Target, an Mth938 domain-containing protein: MASKSSPKILSVEWGSIEIEGVDAGKDFKVFPGGARPWDWSETGTRHQPGIQVADVQELLDKGATTVVLSRGMHLKLHVDASTHEFLEGKNITVHVAETREAVNIYNSLAQDGTLVGGLFHSTC

Starting binder, a 66-residue miniprotein: SYDYFYYLYQYFSEEELRQLIQALYQQGGEDAGQVLRFLRRAAERGDKEDFQEGVDFLQEVLEELQ

Backbone model:
């Protein structure tokens, strides 16, 4: 647990994210110890009502105590109210932002050694 | 290759593409180039789902101009 760190996001542009140790892609789950492509069909997520509890569970399972949720480059991706309630009930600190800003928040937390996880969506 | 412009012309007229590029540059110039790069990569990979995602975004931009 304490030996795993949150990886650095190396770059972000519309439709492309580069993360330490993984191939570039447009959507990622990132957590202490790694990152993997975020496939919305796994949970049935859509832009509205947005990010679901099932989308964030893996971040918590991997040890995140702070979660960064990106809203897309044009704020089309929402966060379901039930997801906000779930994270609040677990006393997880949550940051929600446009994707470029979300990357900056995430990297700052990771640099400080925070066990930060996040969901990053680099299109709409 | 130039093939991805061929596919864009299936969805948009030349005038519409000019308007789209101009609008994207006015909102944030980097976004125009980045969206086009995304579409080119999707076309090169044969990734129809990603390509359609880029087209859908451009269609929304076009609707907002009208």
């Amino acid at each position: 647990m304490a030996s795993k760190s949150s990886p650095k996001i190396l770059s972000v542009e519309w439709g492309s994210i580069e993360i330490e140790g993984v191939d570039a892609g447009k959507d990622f789950k990132v957590f202490p110890g790694g990152a993997r492509p975020w496939d919305w069909s796994e949970t049935g997520t859509r832009h509205q009502p947005g990010i679901q509890v099932a989308d964030v569970q893996e971040l918590l399972d991997k040890g995140a105590t702070t979660v960064v949720l990106s809203r897309g480059m044009h704020l089309k991706l929402h966060v379901d109210a039930s997801t906000h309630e779930f994270l609040e009930g677990k006393n997880i600190t949550v940051h929600v932002a446009e994707t470029r800003e979300a990357v900056n928040i995430y990297n700052s937390l990771a640099q400080d050694g925070t066990l930060v996880g996040g969901l990053f969506h680099s299109t709409c | 290759s130039y093939d991805y412009f061929y596919y864009l012309y299936q969805y948009f007229s030349e005038e519409e593409l000019r308007q789209l590029i101009q609008a994207l540059y006015q909102q944030g110039g980097e976004d125009a180039g980045q969206v086009l790069r995304f579409l080119r990569r999707a076309a090169e990979r044969g990734d129809k789902e990603d390509f359609q995602e880029g087209v859908d975004f451009l269609q929304e931009v076009l609707e907002e101009l009208q």

The site on the target is mostly loop: W14, G15, K26, H74, K76, T123 and C124. E13 and H121 lie in strands, and R100 in a helix. All structures and binding effects described here come from computation, and none has been tested in an experiment.

The binder meets this surface with helices 3 and 4. From helix 3, Q34, V35 and F38 lie against the target's W14, while D31 forms a salt bridge with the target's R100, and R37 and R41 with its E13. From helix 4, F57 also touches W14, D50 and E53 pair with the target's K26, and E60 pairs with its K76. Each candidate is built from, and compared with, the current lead, which begins as the starting binder.

## Candidate 1: F57Y

Predicted binding deteriorates after F57Y. The binder's F57, in helix 4, rests against the target's W14, H74 and C124, and tyrosine keeps those same neighbours, so no lost contact explains the drop. One possibility is that the added hydroxyl gives up water without finding a hydrogen-bond partner. The lead keeps F57.

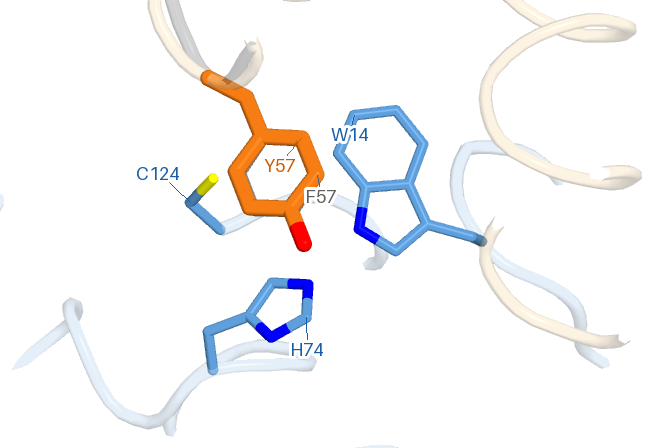
F57Y beside the target's W14, H74 and C124, with the old side chain in gray, the new one in orange and target residues in blue. Each close-up shows one of several predicted models, with close polar atoms joined by dashes; some don't hold up in repeat predictions, and the text doesn't count them.

## Candidate 2: Y25R/Q34E/V35Q

Bearing Y25R/Q34E/V35Q, the binder is predicted to bind much less strongly. In the lead, Y25 in helix 2 has no lasting contact with the target. Q34 lies against the target's E13 and W14 and hydrogen-bonds to R100 and the W14 backbone, while V35 touches W14. The variant cannot be placed reliably on the target, so there are no new contacts to read, and this candidate alone cannot say which change is responsible. None is kept.

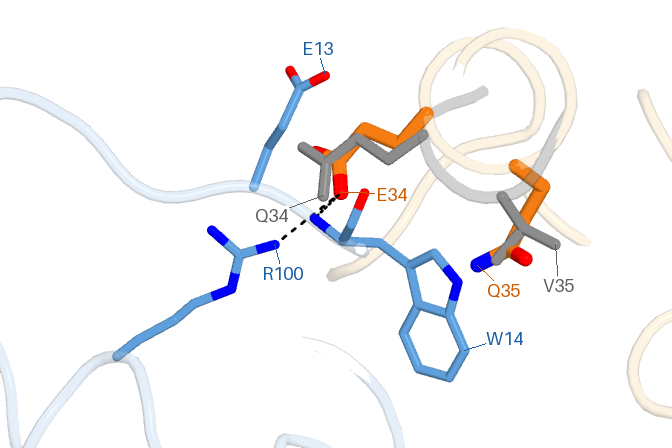
Q34E and V35Q with the target's E13, W14 and R100.

## Candidate 3: V35W

The computed effect of V35W is strongly unfavorable. The binder's V35 offers a compact nonpolar surface to the target's W14. A second tryptophan might seem a good partner for that ring, but no dependable complex emerges. The likely reason is that the much larger side chain cannot fit where valine sits. V35 stays.

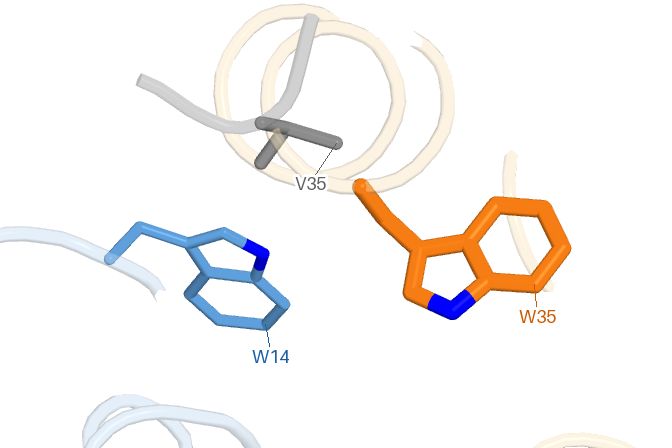
V35W next to the target's W14.

## Candidate 4: V35Q

With V35Q, the binder is expected to bind far more weakly than the current lead. Valine's contact with the target's W14 gives way to an uncertain binding position. Glutamine is longer, more flexible and polar at its tip, which probably makes it a poor substitute against the ring. This change alone would be enough to account for the result of candidate 2, and it is discarded.

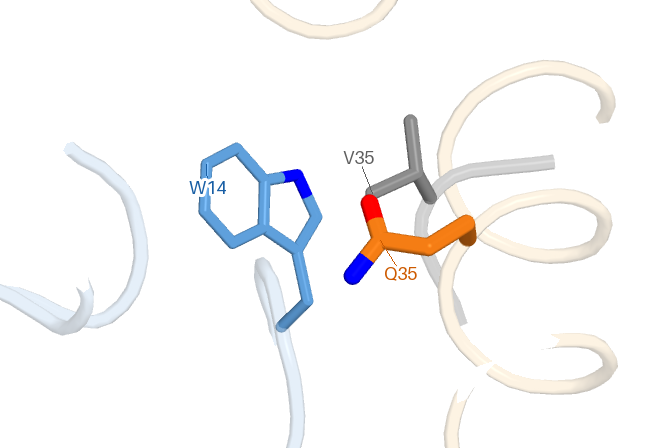
V35Q next to the target's W14.

## Candidate 5: F57I

Under F57I, interaction with the target is predicted to be heavily disfavored. Isoleucine is still hydrophobic, but it is shorter and branched, and the model no longer settles on a binding arrangement. A flat ring seems to be needed to span the target's W14, H74 and C124. That would also explain why tyrosine, which retains the ring, costs less. The lead keeps F57.

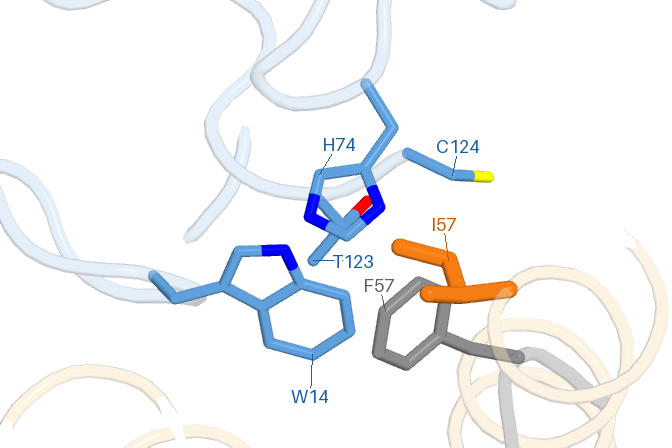
F57I with the target's W14, H74, T123 and C124.

## Candidate 6: V35T

Modelled binding deteriorates after V35T. Threonine has nearly the shape of valine, with a hydroxyl in place of one methyl group. The binder still docks, but residue 35 now only grazes the target's W14. The comparison suggests that matching the size preserves the arrangement, while a full contact also needs a nonpolar surface. V35 stays.

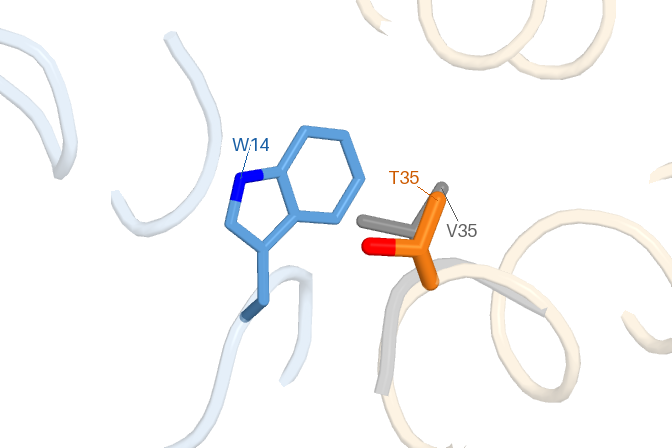
V35T next to the target's W14.

## Candidate 7: F38Y

Bearing F38Y, the binder is expected to bind much less strongly. Its F38, in helix 3, nestles among the target's W14, G15, K26 and T123, and with tyrosine there the complex is no longer predicted with confidence. Glycine has no side chain, so the ring can presumably come very close to the target's backbone, leaving little room for a hydroxyl. The same substitution costs more here than at position 57, and F38 is retained.

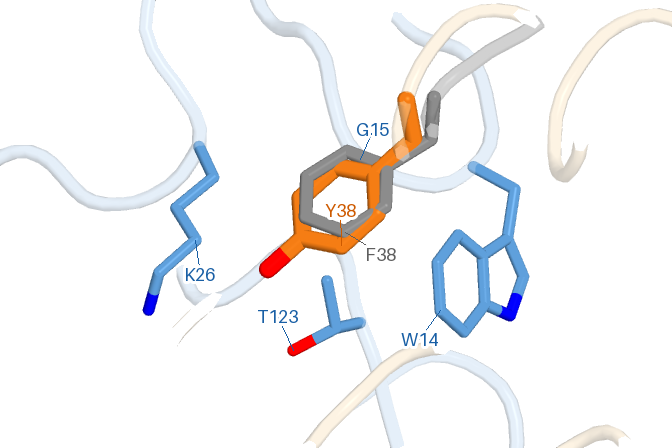
F38Y with the target's W14, G15, K26 and T123.

## Candidate 8: E30L/D50Y/E53D

The predicted effect of E30L/D50Y/E53D is strongly unfavorable. The binder's E30 sits in a loop and makes no regular contact with the target. D50 and E53 both form salt bridges with the target's K26, and E53 also lies against and hydrogen-bonds to T123.

The variant has no reliable docked position. Removing one carboxylate and shortening the other could plausibly undo the pairing with K26, although the changes cannot be judged separately. The lead is unchanged.

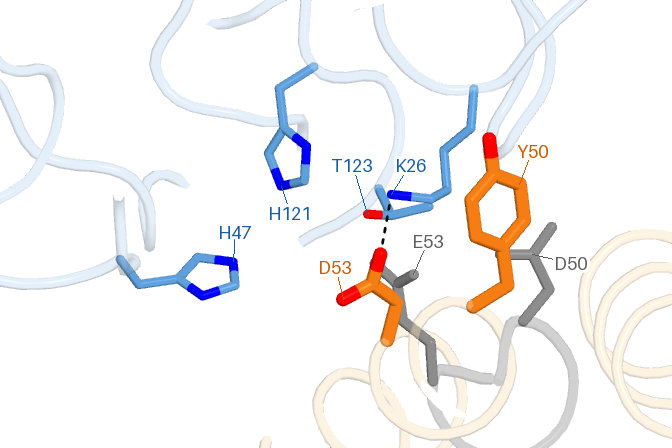
D50Y and E53D with the target's K26, H47, H121 and T123.

## Candidate 9: D50P

With D50P, the binder is predicted to bind far more weakly than the current lead. Aspartate both touches the target's K26 and complements its charge, whereas the proline variant yields no trustworthy complex. Proline removes the charge and also lacks the backbone NH used in helical hydrogen bonds. Either a lost salt bridge or a disturbed helix 4 could be the cause. D50 stays.

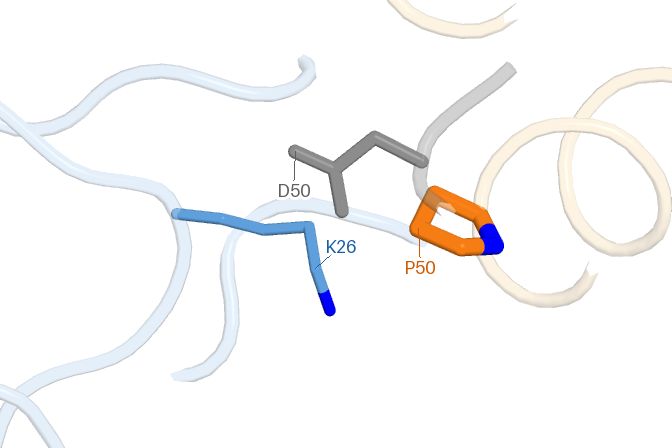
D50P next to the target's K26.

## Candidate 10: D31L

Under D31L, interaction with the target is predicted to be favored. The binder's D31, in helix 3, forms a salt bridge with the target's R100. Leucine gives that up and settles against W14 instead, one helical turn from V35. The hydrogen bond from the binder's Q34 to R100 also drops out.

An exposed salt bridge competes with water and often contributes little, so covering more of the tryptophan is probably the better use of this position. The D31L variant becomes the current lead.

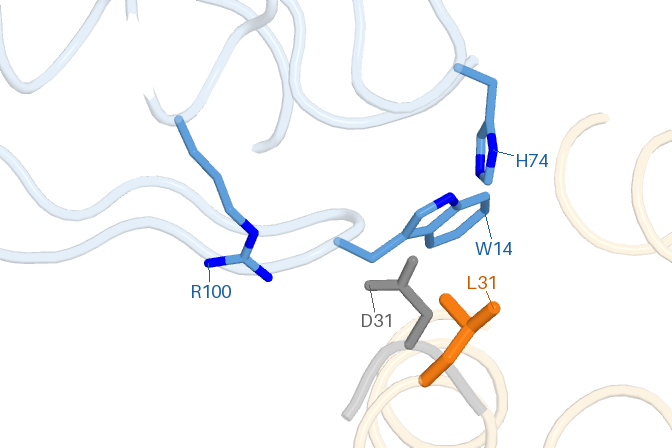
D31L with the target's W14, H74 and R100.

## Candidate 11: S13T

Predicted binding remains comparable after S13T. The binder's residue 13 lies in a loop, and neither serine nor threonine holds a contact with the target. A neutral result is reasonable for a conservative swap away from the interface. The lead keeps S13.

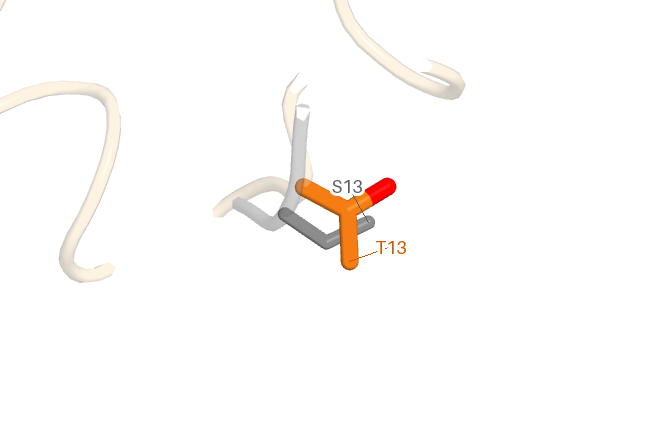
S13T, with no target residue near enough to draw.

## Candidate 12: Q34R/V35F/E60H

Bearing Q34R/V35F/E60H, the binder is modelled as binding much less strongly. In the lead, Q34 touches the target's E13 and W14 and hydrogen-bonds to the W14 backbone, V35 touches W14, and E60 pairs with K76. The variant's placement is too uncertain to assign contacts.

Each change has a possible cost. Arginine brings positive charge near the target's R100, phenylalanine may crowd W14 as tryptophan seems to, and histidine removes the negative charge facing K76. Their shares are unknown, and none is carried forward.

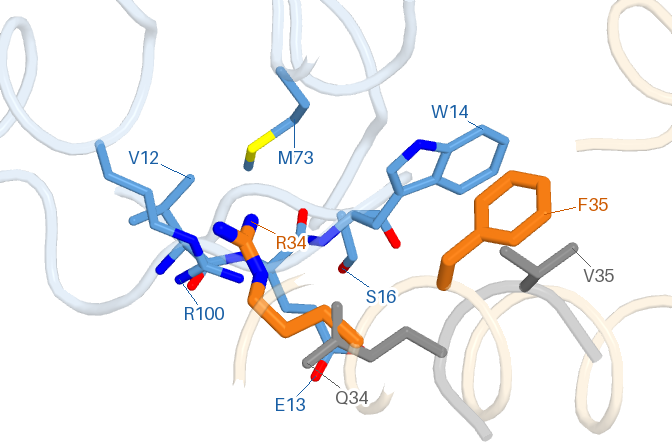
Q34R and V35F, overlaid on the lead's pose, with the target's V12, E13, W14, S16, M73 and R100.

## Candidate 13: V35Q

The computed effect of V35Q on the D31L lead is strongly unfavorable. Both L31 and V35 lie against the target's W14 in the lead, yet replacing the valine again leaves no convincing complex. The leucine apparently adds to the valine's contact without being able to stand in for it. V35 stays.

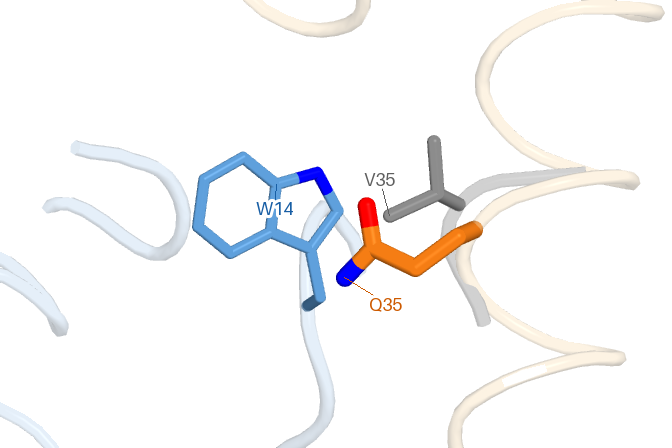
V35Q next to the target's W14.

## Candidate 14: E15D

With E15D, the binder is expected to bind more weakly than the current lead. Its residue 15 is in helix 2 and has no persistent target contact as either acid, so the contacts do not explain the result. Aspartate is generally less suited to helices than glutamate, which could affect the binder's own fold. The lead keeps E15.

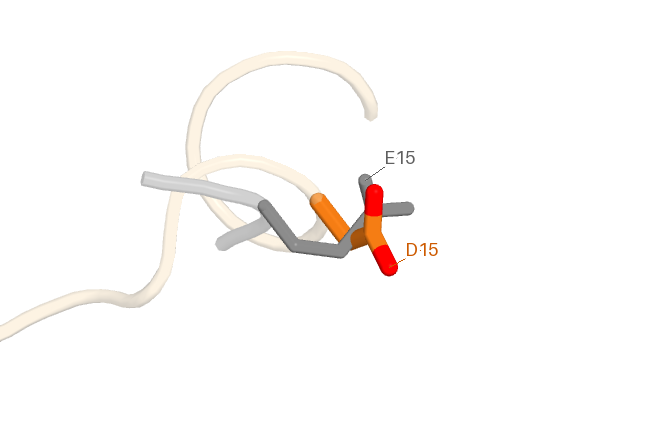
E15D, with no target residue near enough to draw.

## Candidate 15: R18Q/L20I/Q34E

Under R18Q/L20I/Q34E, interaction with the target is predicted to be favored. The binder's residues 18 and 20, in helix 2, make no sustained target contact before or after. E34 keeps glutamine's contacts with the target's E13 and W14, including the hydrogen bond to the W14 backbone, and adds a salt bridge with R100. That arginine thus regains the acidic partner it lost with D31L.

The new carboxylate also sits near the target's negatively charged E13, a repulsion that may be softened by the binder's R37. Q34E offers the most visible explanation for the gain, but it is not tested alone, and the helix 2 changes may contribute. All three join D31L in the current lead.

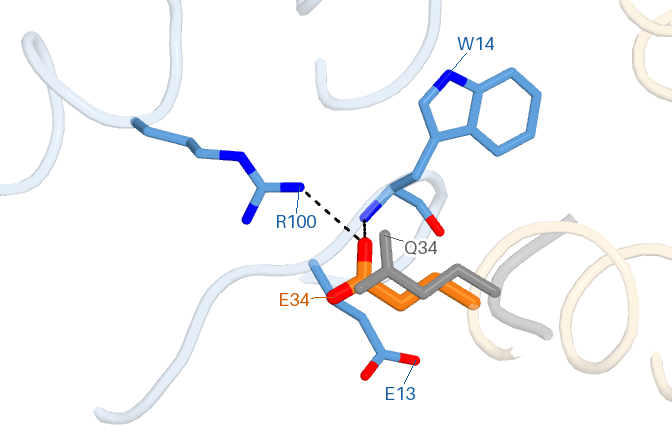
Q34E with the target's E13, W14 and R100.

## Candidate 16: Q27E/G33E/V35Q

Predicted binding deteriorates sharply after Q27E/G33E/V35Q. The binder's Q27 in helix 2 and G33 in helix 3 have no stable contact with the target, while V35 lies against W14. No credible docked arrangement is found for the variant. Given its earlier results, V35Q is the likeliest cause, which leaves the effect of the new glutamates unknown. The lead is unchanged.

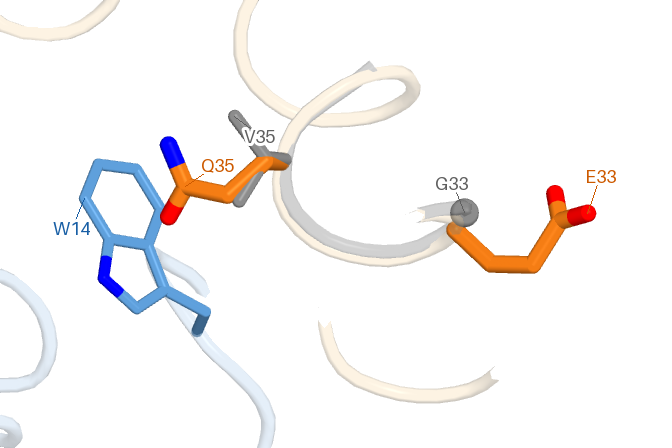
G33E and V35Q, overlaid on the lead's pose, with the target's W14.

## Candidate 17: V35Q

Bearing V35Q, the current lead is predicted to bind much less strongly. Even with L31 and E34 present, exchanging the valine against the target's W14 leaves the binding position unresolved. The gains nearby do not appear to make up for a long, polar side chain here. V35 stays.

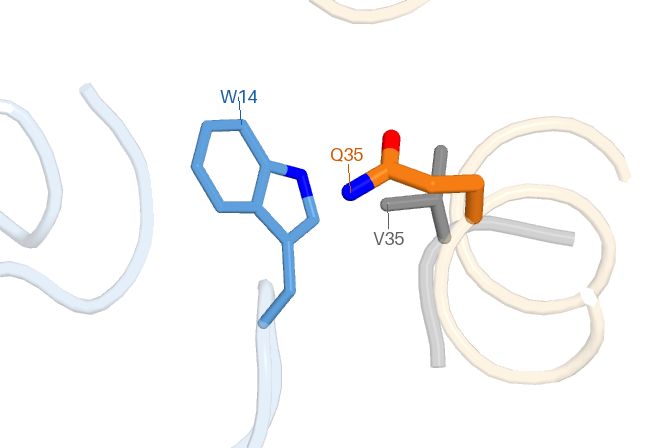
V35Q next to the target's W14.

## Candidate 18: Q26E/V35Q/D50N

The modelled effect of Q26E/V35Q/D50N is strongly unfavorable. The binder's Q26, in helix 2, has no regular target contact, V35 touches the target's W14, and D50 pairs with its K26. The variant again cannot be docked with confidence. Asparagine keeps aspartate's size but lacks the charge for a salt bridge. However, V35Q alone does comparable damage to this lead, so the result says little about D50N or Q26E. None is kept.

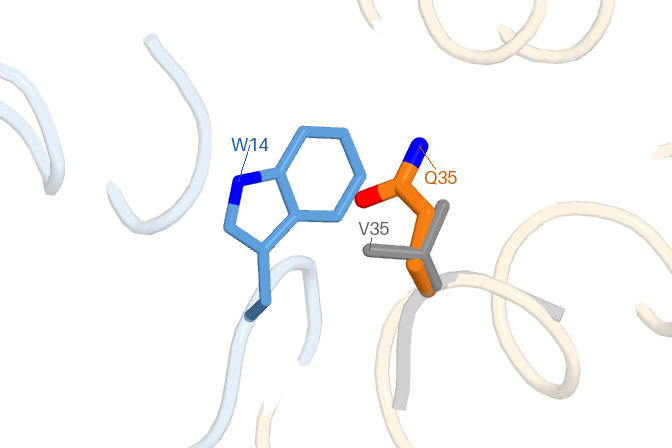
V35Q, overlaid on the lead's pose, with the target's W14.

## The resulting design

The best design overall is candidate 15, which carries R18Q/L20I/D31L/Q34E: SYDYFYYLYQYFSEEELQQIIQALYQQGGELAGEVLRFLRRAAERGDKEDFQEGVDFLQEVLEELQ

It is predicted to bind far better than the starting binder, and its interface is modelled with confidence. The starting salt bridge from the binder's R41 to the target's E13 is no longer seen, though the one from R37 remains.

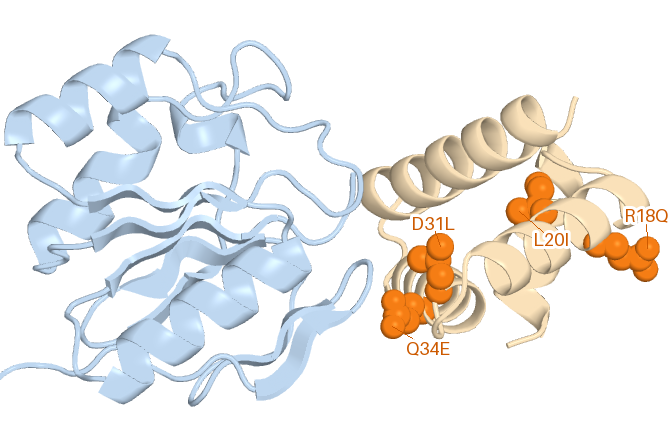
The whole final complex, with the target in pale blue, the binder in pale orange and side chains that differ from the start as orange spheres.

## What this target wants

Above all, the predictions favor nonpolar side chains fitted closely around the target's W14. That means leucine at binder position 31, a compact valine at 35, and phenylalanine at both 38 and 57. The ring at 38 also meets the target's G15, K26 and T123, and the ring at 57 meets H74 and C124.

Around that core, the favored design complements the target's charges, with E34 facing R100, R37 facing E13, D50 and E53 facing K26, and E60 facing K76. These pairings are less firmly established, since none is tested by a simple charge swap alone. D31L shows that a salt bridge can be worth trading for more contact with W14.

The predictions argue against polar or bulky residues at 35, a hydroxyl on either phenylalanine, loss of the ring at 57 and proline at 50. They also advise care away from the interface, where even the conservative E15D lowers predicted binding.